User: What is the target, and how does the starting design sit on it?

Target: MVNSRFKFRAWEKNLKEIIPVYNIDFEKRMINTDLAWRTFDEVELMQFTGLYDKHHKPIYEGDILRHPPKNEWEEKNFVAFEVFYHDNNNADNHVGFQMNRLHFHGAYAGYYMTEKFLPRYTEGMIVIGNVFENPELVAKKE

Starting binder: MEELKKALEKAKAALSAADLDRFDEAAAEIYENIETEYPEIRKLLEALYDSVGDPGLRFSSQRDLKIVLVDEIIAKIEKVMQ

Folding the sequences together gives this model.
């Protein structure tokens, strides 16, 4: 089988780390990882989006993306995007994986704008973290 | 410095309009004036010039980011012109 989108990782809330997901039991509401089972309440599941970044890194739900910097100014000044799954009745957005614009400075810090989540948009970007391991990339700076 | 500021305002207007041809034209004017006695300003001008031909400017987020850079440069120019 080639490139199945049915791959997951999990944020383990007590250990505060990303763990692999080998099995999901929907009836018992549990996942199996490494040597142990975890309930759905103990983890945050993140699905593989089916897309890859510029360096061929798989992009998962909760990942944070940016355009690669070209110079020293851009190393420190950038727009980051959070990958999420949109499944509500927002008529302006497609159901599926999308990107929310995160803002580290200025007027947009608490204002989310979705962006298209397509191969030609993500293939030029890089994964720089995720919302669980890198809360500093999500939080507004003052 | 007035010519440089004028070119920067043109670049900002082009970015706001998503008119990348106008941006490239303004950037050429900026490059003609890139030699300045203020190294901090020159470094930022070089960073802005790196955006010429950047396909990332198709995205509004990147254009918004470059407008922030242009405003930073203009503010520094106005400060030294006092």

Model: The target is a putative phage protein of the TIGR01671 family, from Bacillales. All structures and binding changes here are computed, not measured. The binder uses its third and fourth helices and the loop between them. Its leucines 44, 65 and 69 gather around target Trp73, its Phe59 rests on target His67 and Tyr121, and salt bridges flank these contacts.

User: What does Leu65Phe do, in the binder's fourth helix?

Model: Leu65 packs against target Trp73, Asn77 and Phe78. The mutation is predicted to weaken binding greatly. No reliable pose emerges, perhaps because the rigid ring is too bulky here.

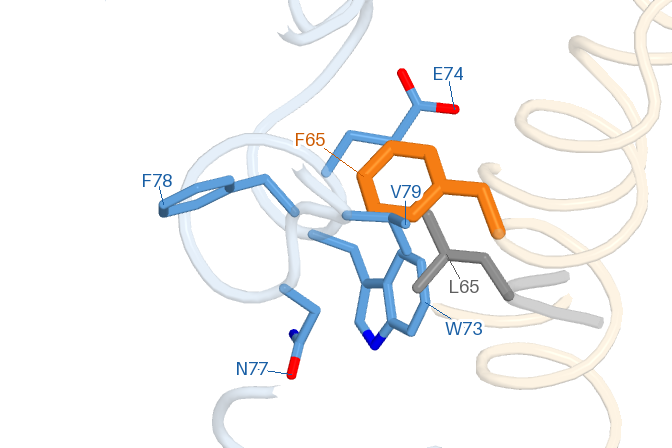
Leu65Phe by target Trp73, Asn77 and Phe78, with the old side chain gray, the new orange and target residues blue. The close-ups each come from a single predicted structure, whose polar contacts are dashed; the text goes by what most predictions agree on, which may be fewer bonds.

User: And Lys43Tyr, in the third helix?

Model: Lys43 forms a salt bridge with target Glu72. Predicted affinity falls sharply, and the binder's placement becomes uncertain. Losing the charge pair may be responsible.

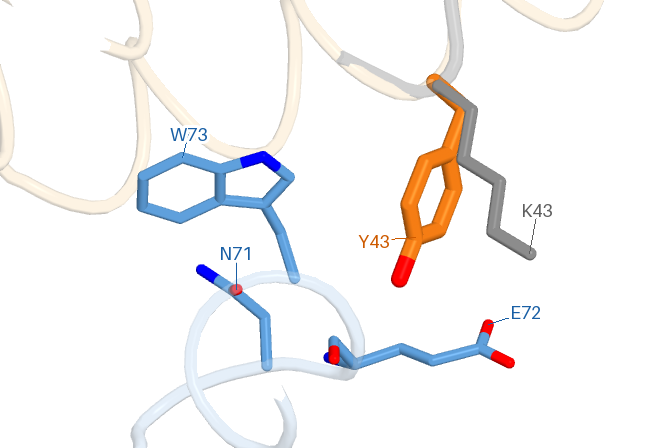
Lys43Tyr, overlaid on the parent's pose, near target Glu72.

User: What about Gly56Asp, in the loop?

Model: Gly56 has no stable contact with the target. The mutation is predicted to be beneficial, and this design becomes the parent. Asp56 lies against target His67 and pairs with target Lys70, while binder Val68 gains contact with target Phe104. The carboxylate probably helps anchor the loop.

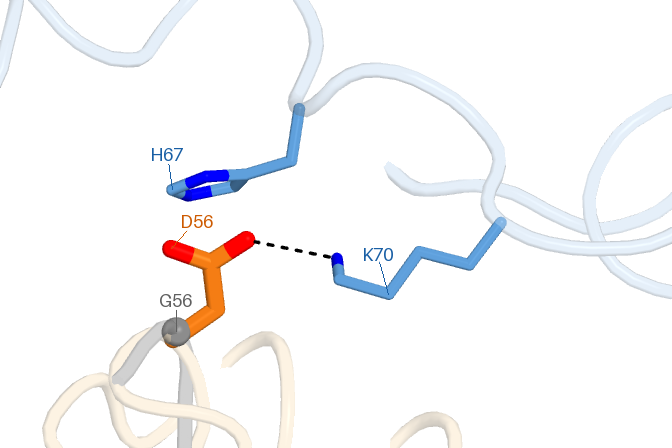
Gly56Asp beside target His67 and Lys70.

User: And Arg58Leu, nearby?

Model: Arg58 hydrogen-bonds to the backbone of target Arg120. The change is predicted to be neutral, so the parent stays. Leu58 makes no lasting contact, suggesting that the bond contributes little.

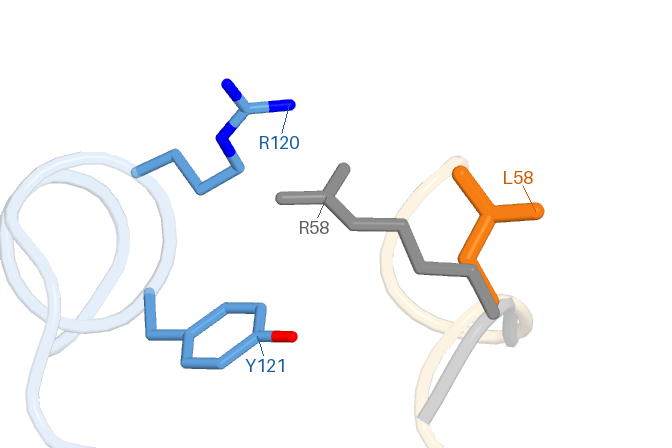
Arg58Leu near target Arg120 and Tyr121.

User: How do Ala47Leu, Phe59His and Ile67Leu fare together?

Model: Ala47's backbone hydrogen-bonds to target Asn71, Phe59 packs on target His67 and Tyr121, and Ile67 has no consistent contact. The set is predicted to be strongly deleterious. There is no dependable pose, and no mutation can be singled out.

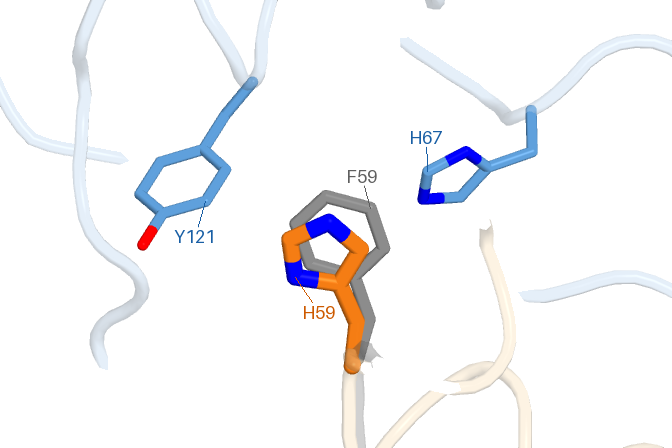
Phe59His, overlaid on the parent's pose, by target His67 and Tyr121.

User: What about Leu65Ala?

Model: In this parent, Leu65 touches target Trp73, Asn77, Phe78 and Phe104. Predicted affinity falls. Alanine keeps only Phe104, so it probably underfills a space that phenylalanine overfills.

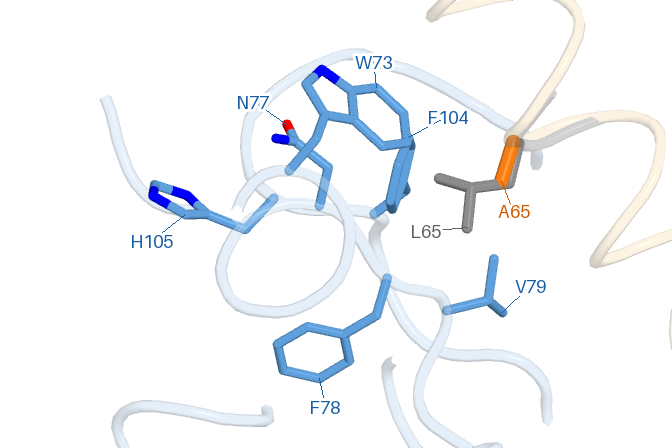
Leu65Ala among target Trp73, Asn77, Phe78 and Phe104.

User: And Lys66Tyr, Val68Leu and Glu72Asp, all in the fourth helix?

Model: Lys66 pairs with target Glu74, Val68 touches target Phe104 and Tyr108, and binder Glu72 hydrogen-bonds to target Trp73. Together the mutations are predicted to strengthen binding, making this the new parent.

Tyr66 lies against target Trp73 and hydrogen-bonds to Glu74, Leu68 additionally reaches target Tyr111, and Asp72 packs and hydrogen-bonds with target Tyr108. Binder Phe59 gains target Phe117, though hydrogen bonds to target Asn71 and Arg120 disappear. Broader packing on aromatic rings may explain the gain, but this design alone cannot divide the credit.

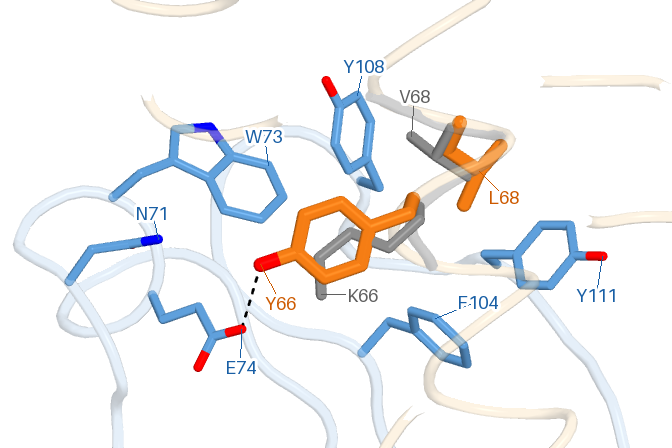
Val68Leu and Lys66Tyr by target Trp73, Glu74, Phe104, Tyr108 and Tyr111, with the old binder overlaid on the new pose.

User: What does Asp72Pro do?

Model: Asp72 holds target Tyr108 through packing and a hydrogen bond. Proline is predicted to weaken binding severely, leaving no trustworthy pose. It cannot make that side-chain bond and probably distorts the helix.

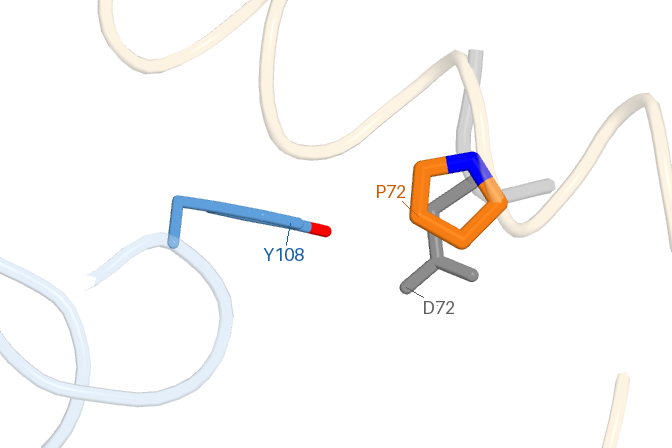
Asp72Pro, overlaid on the parent's pose, beside target Tyr108.

User: And the reversal Tyr66Lys?

Model: Tyr66 contacts target Trp73 and Glu74. Restoring lysine is predicted to be deleterious. The Glu74 salt bridge returns, but the Trp73 contact goes, and binder Phe59 loses target Glu115 and Phe117. This isolates a benefit from tyrosine, probably because it combines ring packing with a hydrogen bond.

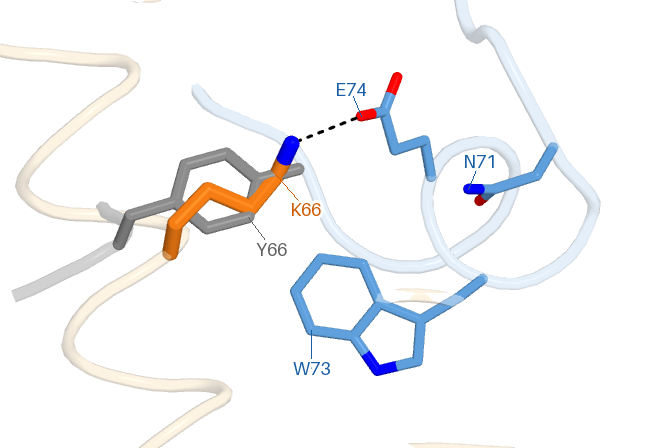
Tyr66Lys beside target Trp73 and Glu74.

User: What about Asp56Tyr, Phe59Lys and Ser61His?

Model: Asp56 contacts target His67 and Lys70, and Phe59 contacts target His67, Glu115, Phe117 and Tyr121. Ser61 touches target Val79 and Met113 and hydrogen-bonds to Glu115. Predicted affinity drops steeply. Tyr56 and His61 find new partners, but the Lys70 bridge and Glu115 bonds vanish, and Lys59 keeps only Tyr121. Any of these losses could matter.

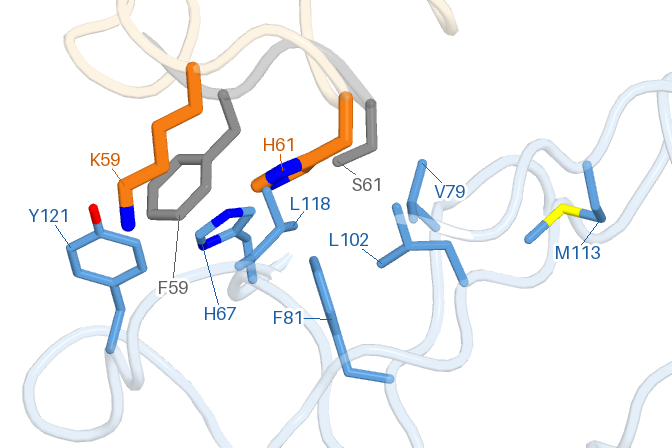
Ser61His and Phe59Lys near target His67, Val79, Phe81 and Tyr121.

User: And Ala47Gln, Ser61Met and Leu68Ile?

Model: Ala47 touches target Trp73, Ser61 bonds to target Glu115, and Leu68 meets target Phe104, Tyr108 and Tyr111. The combination is predicted to be highly deleterious. The binder shifts: Gln47 keeps Trp73, Ile68 loses Tyr111, and Met61 trades serine's partners for target Phe81, Tyr121 and Met125. Methionine's length may displace the helix, though it is not tested alone.

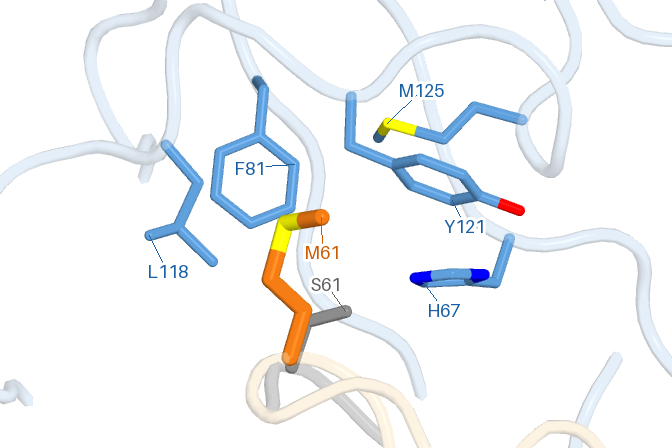
Ser61Met near target Phe81, Tyr121 and Met125, with the old binder overlaid on the new pose.

User: How about Leu44Ile, Arg58Glu and Leu65Phe?

Model: Leu44 only grazes target Trp73, Arg58 now rests on target Tyr121, and Leu65 contacts target Trp73, Asn77 and Phe104. A large loss of affinity is predicted, with no settled pose. Leu65Phe could suffice, given its earlier result alone.

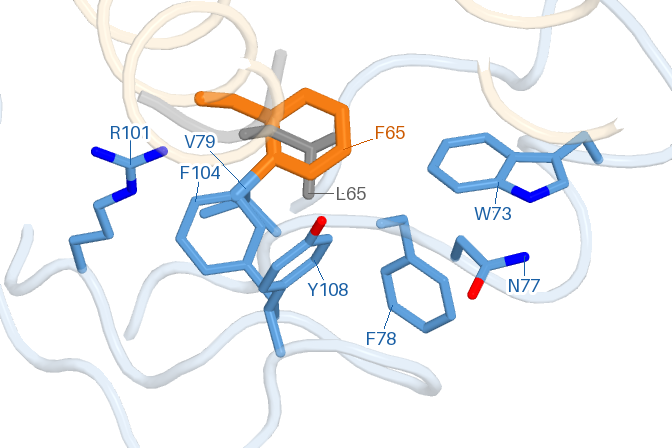
Leu65Phe among target Trp73, Asn77 and Phe104.

User: And Leu44Ala, Phe59Leu and Leu65Asp?

Model: Leu44 brushes target Trp73, while Phe59 and Leu65 each sit against several target rings. These mutations are predicted to weaken binding greatly, and no convincing pose remains. Burying a charge at position 65 is a plausible cause, as is losing the ring at 59.

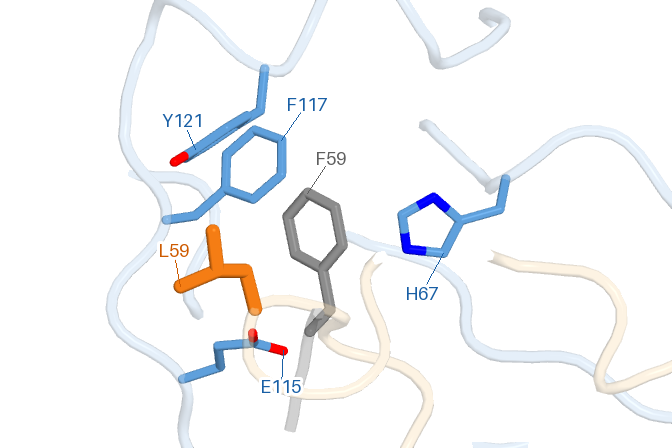
Phe59Leu, overlaid on the parent's pose, by target His67, Phe117 and Tyr121.

User: What do Phe59Tyr, Gln62Arg and Asp72Glu do?

Model: Phe59 occupies its aromatic patch, Gln62 hydrogen-bonds to target Glu74, and Asp72 holds target Tyr108. Predicted affinity falls a long way. Arg62 forms a salt bridge with Glu74, but Tyr59 loses target Glu115 and Phe117, and binder Glu72 keeps only the hydrogen bond to Tyr108. The lost packing may outweigh the new charge pair.

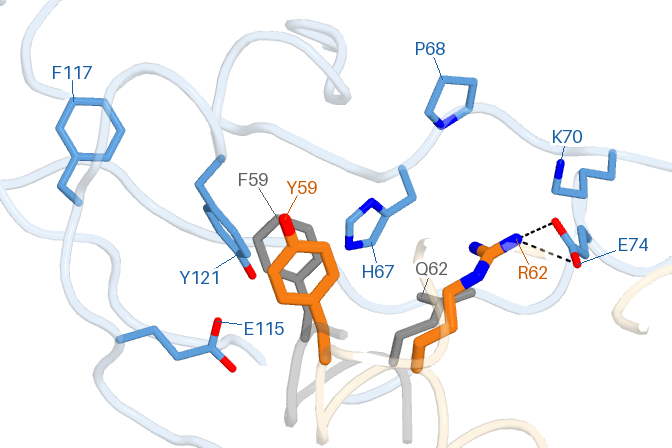
Phe59Tyr and Gln62Arg near target His67, Glu74, Phe117 and Tyr121.

User: And Gln62Tyr alone?

Model: Gln62's partner is target Glu74. The swap is predicted to be strongly deleterious. Tyr62 keeps that bond and adds target His67, but binder Phe59 loses target Glu115 and Phe117. The new ring may nudge the loop aside, although the contacts hardly explain so large a drop.

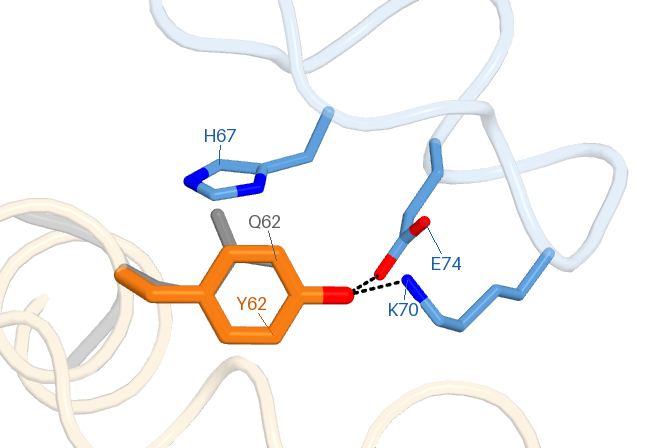
Gln62Tyr by target His67 and Glu74.

User: What about Asp56Gly, Leu68Ala and Asp72Glu?

Model: Asp56 pairs with target Lys70, Leu68 lies against target Phe104, Tyr108 and Tyr111, and Asp72 bonds to Tyr108. Binding is predicted to weaken substantially. The pose moves, Gly56 and Ala68 lack stable contacts, and binder Glu72 merely skims target Trp73. Loop and helix probably both lose their grip.

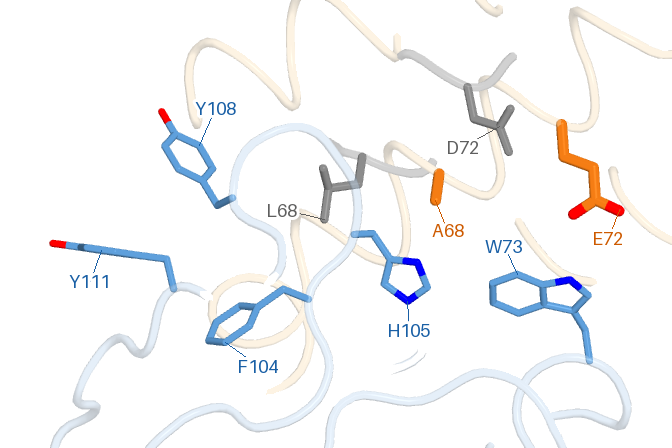
Leu68Ala and Asp72Glu near target Trp73, Phe104, Tyr108 and Tyr111.

User: And Phe59Glu, Leu68Asn and Leu69Gln?

Model: Phe59 and Leu68 cover their aromatic patches, and Leu69 touches target Trp73. Predicted affinity plunges, and the binder has no reliable placement. Polar side chains probably suit these largely nonpolar surfaces poorly, though their effects cannot be separated.

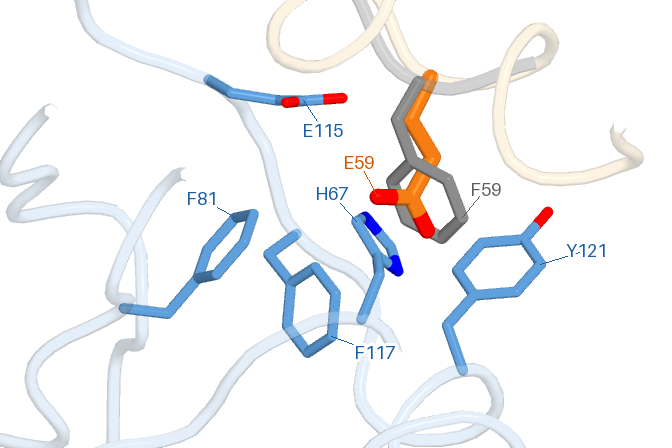
Phe59Glu, overlaid on the parent's pose, by target His67, Glu115, Phe117 and Tyr121.

User: Which design is best overall?

Model: The one carrying Gly56Asp, Lys66Tyr, Val68Leu and Glu72Asp. It is predicted to bind far more strongly than the start, with a confidently modelled interface.

Final binder: MEELKKALEKAKAALSAADLDRFDEAAAEIYENIETEYPEIRKLLEALYDSVGDPDLRFSSQRDLYILLVDDIIAKIEKVMQ

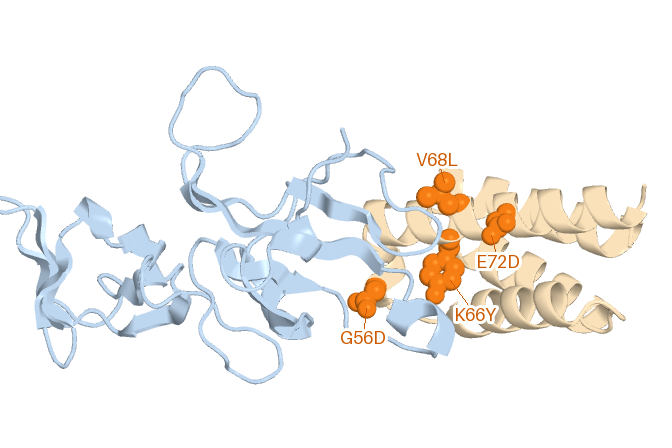
The final complex, with the target pale blue, the binder pale orange and side chains that differ from the start as orange spheres.

User: What does this target want from a binder?

Model: The predictions favor close packing on its aromatic residues, edged by polar contacts. Single mutations support binder Leu65 against target Trp73 and Phe104, Tyr66 against target Trp73 and Glu74, and Asp56 beside target Lys70. They also favor glutamine over tyrosine at 62 and, in the starting design, lysine over tyrosine at 43. Binder position 58 tolerates leucine in the parent where it is tried.

Less certain, because they change only in groups, are binder Phe59 against target His67, Phe117 and Tyr121, a small Ser61 bonding to target Glu115, and Leu68 against target Phe104, Tyr108 and Tyr111. Aspartate beside Tyr108 also appears to suit binder position 72.

The predictions argue against proline at 72, extra bulk at 61 or 62, shrinking or enlarging Leu65, and polar replacements for the hydrophobic residues at 59, 65 and 68.